# Mutating an antibody Fv against an actinomycete MarR family regulator

The target is a MarR family transcriptional regulator from Actinomycetes, or possibly one domain of it.

Target sequence: MDTDERRLTTKEAAAAAGMTPGGWRSMVSRGSGPLPDGRYDERTPWWYESTVQRFKASRRSRGRPRKAE

Starting Fv, numbered sequentially along each chain: VH: QVQLQESGPGLVKPSETLSLTCTVSGYSINRNDDFGWIRQPPGKGLEWIGSIFLLGITFYNPSLKTRVTISVDTSKNQFSLKLSSVTAADTAVYYCARILITVVRGRRFADFLFDIWGQGTMVTVSS VL: QSALTQPPSASGSPGQSVTISCTGTSSNIGGGYGVSWYQQHPGKAPKLMIYEDSKRPSGVPDRFSGSKSGNTASLTVSGLQAEDEADYYCSSYTRSGEFVFGGGTKLTVL

All structures and effects on binding described here are computed predictions rather than measurements.

## Trial 1: VH aspartate 34 to glutamate

VH Asp34, in CDR-H1, forms a salt bridge with target Arg7. The glutamate variant is predicted to associate with the target far less readily than the starting design, and it yields no reliable pose. Since the charge is preserved, the likely difficulty is geometric: an extra methylene may displace the carboxylate or disturb the loop.

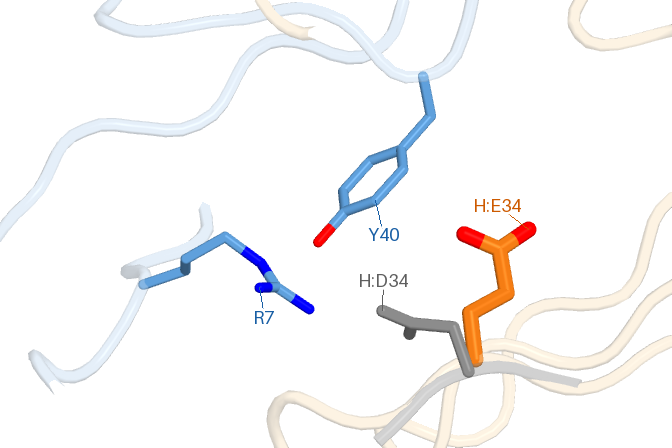
VH aspartate 34 (gray, old) to glutamate (orange, new), overlaid on the earlier pose, with target Arg7 and Tyr40 (blue). Here and below, any dashes link polar atoms that lie close in one sampled model; a bond that most other predictions lack is treated as absent in the text.

## Trial 2: VH isoleucine 57 to aspartate, VL serine 96 to lysine

VH Ile57, in CDR-H2, lies against target Tyr40 and Thr44, while VL Ser96, in CDR-L3, grazes target Asp41. Built from the starting design, the double variant is predicted to be much the weaker binder. Its placement is uncertain. Burying a carboxylate against an aromatic ring could be costly, although the lysine may share responsibility.

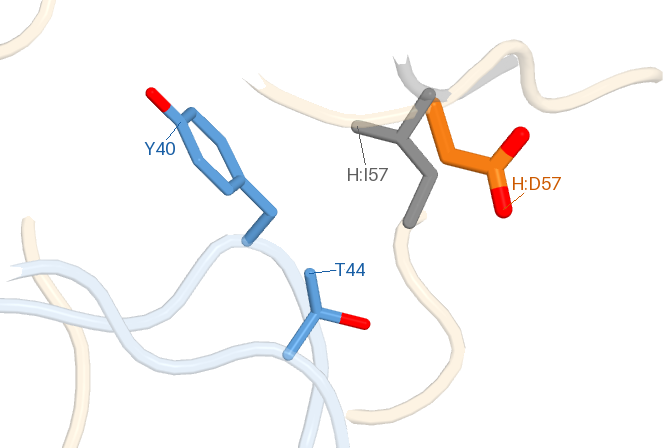
VH isoleucine 57 to aspartate, with target Tyr40 and Thr44.

## Trial 3: VH isoleucine 57 to leucine, VL glycine 97 to histidine

Here VH Ile57 keeps its hydrophobic character but changes its branching, and VL Gly97, at the fringe of target Tyr40 and Asp41, acquires a ring. Given these mutations, the variant is expected to fall far short of the starting design in binding. No dependable complex emerges. Histidine may crowd the space that glycine leaves, or leucine may fit poorly.

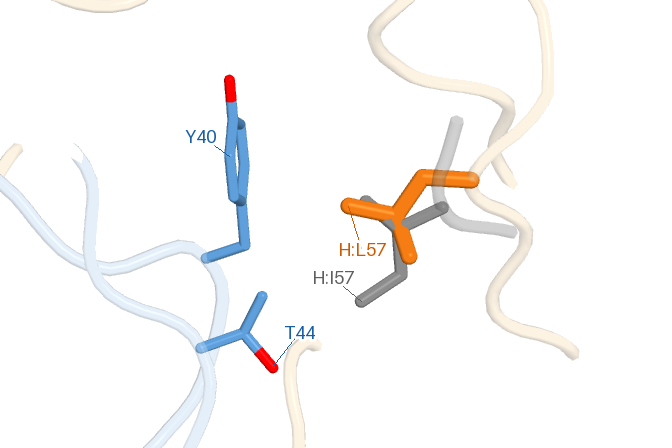
VH isoleucine 57 to leucine, overlaid on the earlier pose, with target Tyr40 and Thr44.

## Trial 4: VH phenylalanine 53 to aspartate

VH Phe53, in CDR-H2, rests against target Tyr40. According to the prediction, the aspartate variant binds far worse than the starting design, with no credible pose. A small, charged side chain probably cannot replace the nonpolar surface that the ring offers the tyrosine.

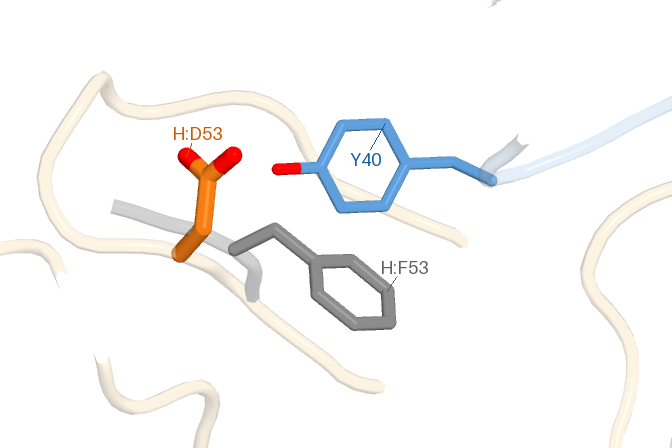
VH phenylalanine 53 to aspartate, overlaid on the earlier pose, with target Tyr40.

## Trial 5: VH isoleucine 57 to phenylalanine, VL serine 96 to aspartate

The binder is altered again at VH Ile57, beside target Tyr40 and Thr44, and at VL Ser96, near target Asp41. Its predicted grip stays about as it was, and the starting design is retained. VH Phe57 keeps both contacts and reaches target Thr9, while VL Asp96 remains peripheral. However, VH Phe112 loses target Trp46, which may offset any gain.

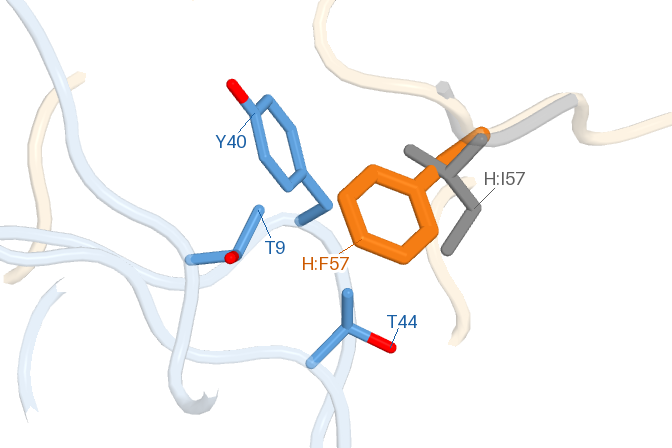
VH isoleucine 57 to phenylalanine, with target Thr9, Tyr40 and Thr44.

## Trial 6: VH leucine 55 to aspartate, VL tyrosine 93 to lysine

VH Leu55, in CDR-H2, touches target Arg7 and Tyr40, and VL Tyr93, in CDR-L3, hydrogen-bonds to the Tyr40 backbone. The variant is predicted to associate less readily than the starting design. VL Lys93 preserves the hydrogen bond, but VH Asp55 finds no lasting partner. VH Phe109 gains target Glu42, while VH Phe112 loses target Trp46. Reduced hydrophobic packing is a plausible cause, though it cannot be assigned to one mutation.

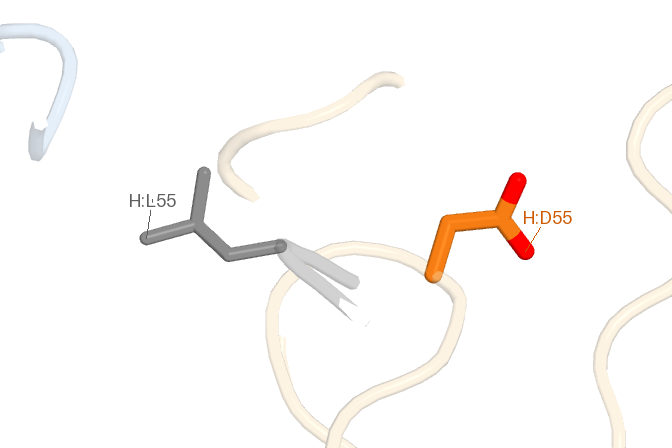
VH leucine 55 to aspartate, with the old binder overlaid on the new pose and no target residue near enough to draw.

## Trial 7: VH arginine 31 to glutamate, VH isoleucine 101 to tryptophan

VH Arg31, in CDR-H1, forms a salt bridge with target Glu12, bonds to the target Arg7 backbone and lies against target Arg6 despite their like charges. VH Ile101, in CDR-H3, contacts target Trp46. The variant is predicted to be a far weaker binder than the starting design and has no well-defined pose. Repulsion from Glu12, crowding by the new indole, or both could account for this.

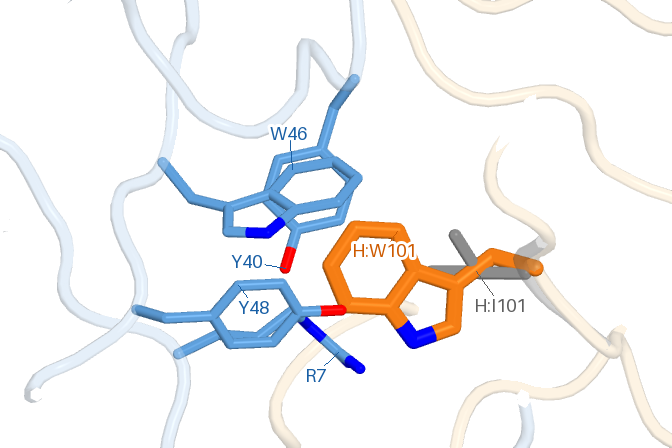
VH isoleucine 101 to tryptophan, overlaid on the earlier pose, with target Arg7, Tyr40, Trp46 and Tyr48.

## Trial 8: VH aspartate 34 to asparagine, VL tyrosine 93 to phenylalanine

These mutations remove the charge that pairs with target Arg7 and the hydroxyl available to the target Tyr40 backbone. The variant is expected to fall well below the starting design in binding, and no trustworthy pose results. Either loss could matter. Read with trial 1, the result suggests that VH position 34 needs both the length and the charge of aspartate.

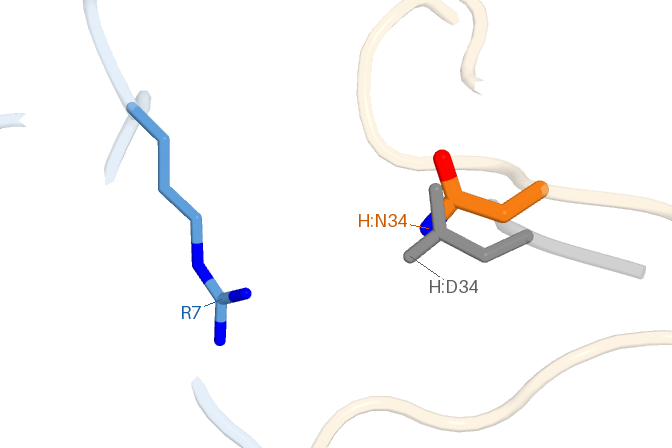
VH aspartate 34 to asparagine, with target Arg7.

## Trial 9: VL arginine 95 to glycine

VL Arg95, in CDR-L3, lies against target Glu42, and their backbones share a hydrogen bond. According to the prediction, the glycine variant binds better than the starting design, so it becomes the best design so far.

The backbone bond survives without the side chain. Elsewhere, VH Leu54 takes over target Arg7 and Tyr40 from VH Leu55, VH Ile101 gains Arg7, and VH Ile57 loses Tyr40. The arginine forms no salt bridge with Glu42, so removing it probably costs little and may let the loops settle more favorably.

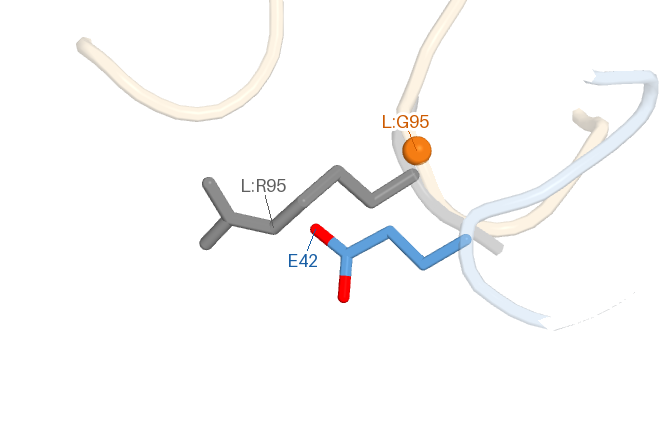
VL arginine 95 to glycine, with target Glu42.

## Trial 10: VH threonine 102 to isoleucine, VH phenylalanine 109 to asparagine

Both positions lie in CDR-H3. VH Thr102 touches target Met1, whereas VH Phe109, originally against target Arg39, now has no persistent partner. The mutations tighten the predicted grip relative to the best design so far, and both are carried forward. Neither new residue engages the target consistently, and VH Ile101 loses target Arg7, so the contacts do not explain the gain.

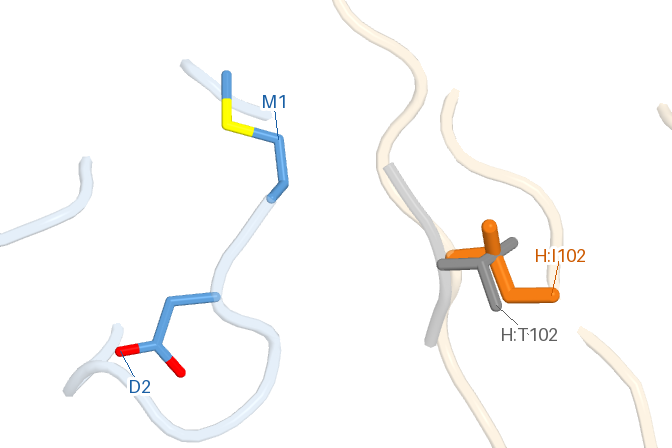
VH threonine 102 to isoleucine, with target Met1 and Asp2.

## Trial 11: VH phenylalanine 59 to tyrosine, VH isoleucine 101 to phenylalanine

VH Phe59, in CDR-H2, covers target Tyr40 and Asp41, and VH Ile101 meets target Trp46. The variant is predicted to associate far less readily than the best design so far, without a convincing pose. As in trial 7, an aromatic ring may be too bulky at position 101, although the added hydroxyl at 59 is not excluded.

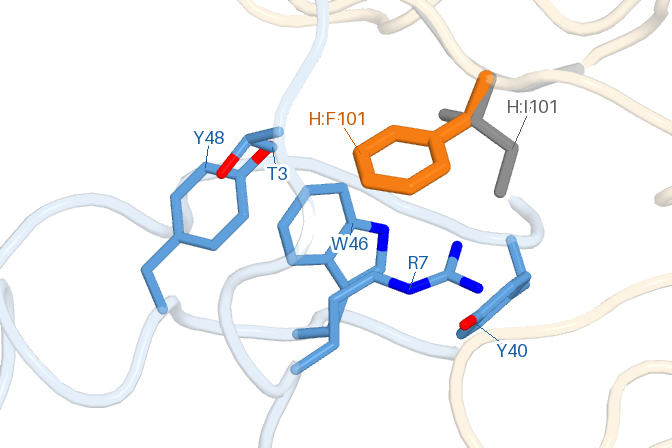
VH isoleucine 101 to phenylalanine, with target Thr3, Arg7, Tyr40, Trp46 and Tyr48.

## Trial 12: VH isoleucine 101 to glycine, VH valine 103 to threonine

These CDR-H3 residues lie against target Trp46 and Tyr48, respectively. Built from the best design so far, the variant is predicted to be much the weaker binder. It cannot be placed reliably. Glycine removes one hydrophobic side chain and threonine makes the other polar, so both rings may lose suitable partners.

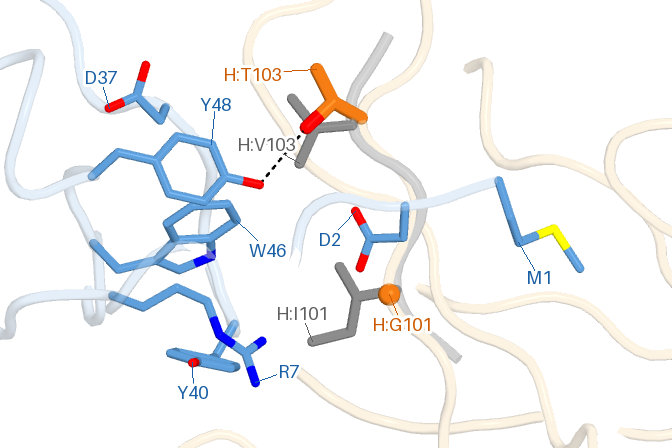
VH isoleucine 101 to glycine and valine 103 to threonine, with target Met1, Asp2, Arg7, Asp37, Tyr40, Trp46 and Tyr48.

## Trial 13: VH arginine 31 to histidine, VH phenylalanine 112 to glutamine

VH Arg31 engages target Arg6, Arg7 and Glu12, while VH Phe112, in CDR-H3, contacts target Tyr40 and Trp46. Given these mutations, binding is expected to fall far short of the best design so far.

VH His31 keeps the Arg6 and Arg7 contacts, but its salt bridge to Glu12 gives way to a hydrogen bond. VH Gln112 only brushes target Arg39 and Tyr40. New contacts from VH Asn32 to Arg6 and the Arg7 backbone apparently cannot repay the lost charge pairing and aromatic packing.

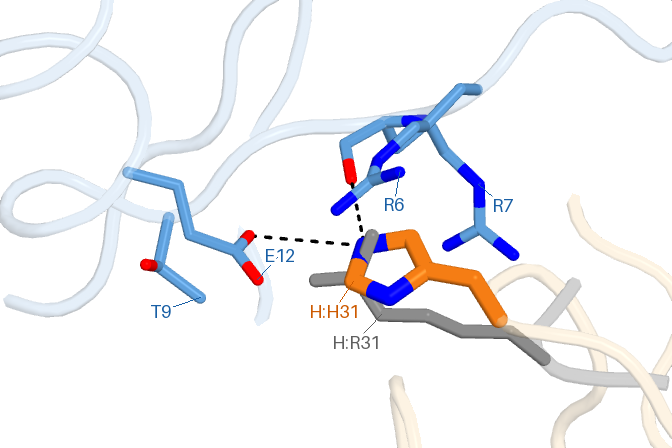
VH arginine 31 to histidine, with target Arg6, Arg7, Thr9 and Glu12.

## Trial 14: VH alanine 110 to glycine, VH phenylalanine 112 to tyrosine

Both CDR-H3 residues touch target Trp46, and VH Phe112 also meets target Tyr40. According to the prediction, the variant binds worse than the best design so far. VH Gly110 makes no stable contact, and VH Tyr112 trades its packing for a hydrogen bond to the target Arg39 backbone. Although VH Asn32 adds a bond to the target Arg7 backbone and VH Ile57 regains Tyr40, uncovering Trp46 probably costs more.

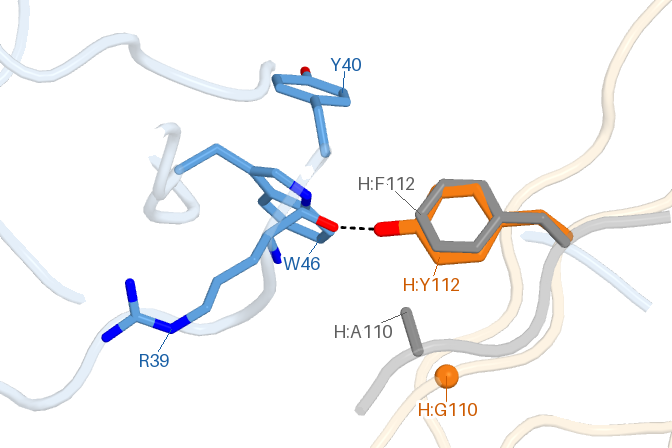
VH alanine 110 to glycine and phenylalanine 112 to tyrosine, with target Arg39, Tyr40 and Trp46.

## Trial 15: VH phenylalanine 59 to tyrosine, VH alanine 110 to threonine

Hydroxyls are introduced at VH Phe59, against target Tyr40 and Asp41, and at VH Ala110, against target Trp46. The predicted grip loosens relative to the best design so far. VH Tyr59 keeps its packing and hydrogen-bonds to Asp41, while VH Thr110 leaves Trp46 to bond with the target Arg39 backbone. Again, polar bonds seem a poor exchange for contact with Trp46. Because Tyr59 permits a pose here, VH Phe101 is the likelier problem in trial 11.

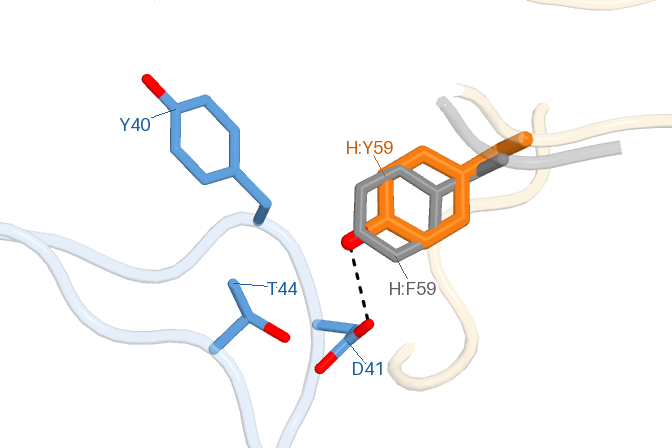
VH phenylalanine 59 to tyrosine, with target Tyr40, Asp41 and Thr44.

## Trial 16: VL tyrosine 33 to phenylalanine, VL glycine 97 to arginine

VL Tyr33, in CDR-L1, has no regular target contact, and VL Gly97 skims target Tyr40 and Asp41. The variant is predicted to associate far less readily than the best design so far, and its pose is unresolved. Together with trial 3, this suggests little room at position 97, though neither trial isolates it.

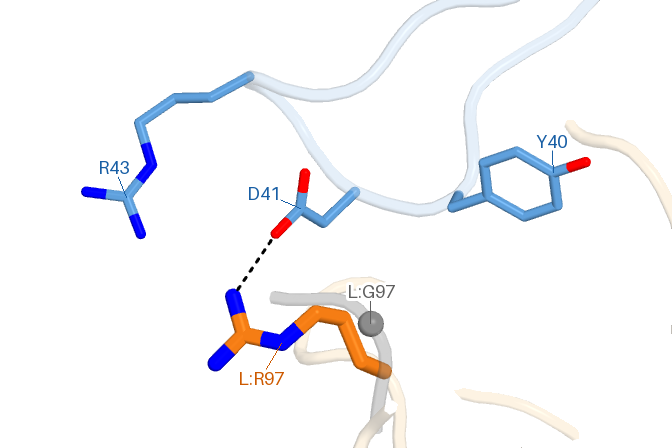
VL glycine 97 to arginine, with target Tyr40, Asp41 and Arg43.

## Trial 17: VH leucine 55 to glutamate, VH valine 104 to threonine

Neither VH Leu55, disengaged since trial 9, nor VH Val104, in CDR-H3, holds a steady target contact. The variant is predicted to be a stronger binder than the best design so far, and both mutations are kept.

VH Glu55 remains free, and VH Thr104 just reaches target Met1. VH Asn32 adds a bond to the target Arg7 backbone, VH Ile57 regains target Tyr40, and VH Ile102 meets target Thr3. The benefit therefore seems indirect. Unlike the aspartate in trial 6, this acid replaces a leucine that has already left the interface.

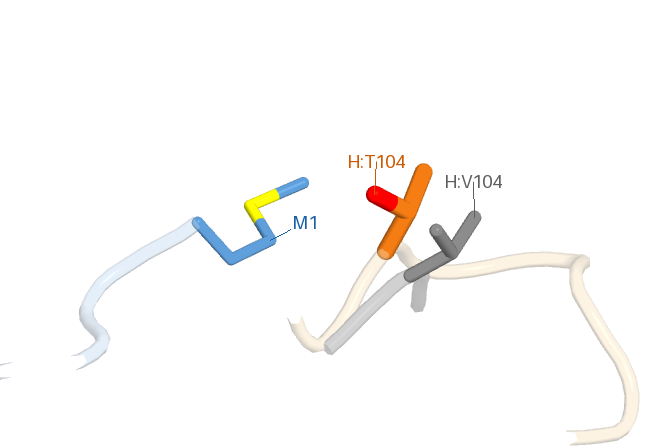
VH valine 104 to threonine, with target Met1.

## The final design and what the target favors

The best design overall combines the mutations of trials 9, 10 and 17. It is predicted to bind far better than the starting design, through a confidently modelled interface.

Final sequence: VH: QVQLQESGPGLVKPSETLSLTCTVSGYSINRNDDFGWIRQPPGKGLEWIGSIFLEGITFYNPSLKTRVTISVDTSKNQFSLKLSSVTAADTAVYYCARILIIVTRGRRNADFLFDIWGQGTMVTVSS VL: QSALTQPPSASGSPGQSVTISCTGTSSNIGGGYGVSWYQQHPGKAPKLMIYEDSKRPSGVPDRFSGSKSGNTASLTVSGLQAEDEADYYCSSYTGSGEFVFGGGTKLTVL

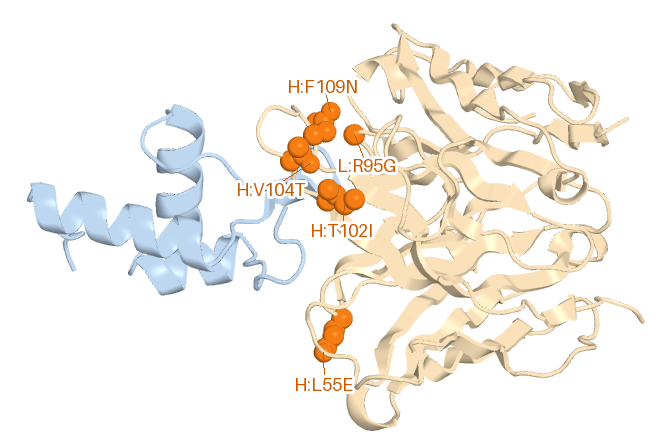
The final complex, with the target pale blue, the binder pale orange and the mutated side chains as orange spheres.

The predictions favor nonpolar cover for the target's aromatic residues. Target Tyr40 is surrounded by VH Phe53, Leu54, Ile57, Phe59 and Phe112, with VL Tyr93 bonding to its backbone. Target Trp46 takes VH Ile101, Ala110 and Phe112, and target Tyr48 takes VH Val103. Phenylalanine appears tolerable at VH 57, whereas VH 101 seems to need a medium-sized aliphatic side chain.

Near the target's N terminus, the predictions favor precise polar pairing: VH Asp34 with target Arg7, VH Arg31 with target Glu12, and VH Asn32 with the backbone of target Asp4, Glu5 and Arg7. At target Glu42, a backbone bond from VL Gly95 suffices.

They disfavor lengthening VH Asp34, placing acids on the Tyr40 patch, trading Trp46 packing for hydrogen bonds and enlarging VL Gly97, although only the mutations of VH Asp34 to glutamate and VH Phe53 to aspartate are isolated evidence for these cautions. The predicted gains come from changing peripheral side chains while preserving the hydrophobic patch and both salt bridges.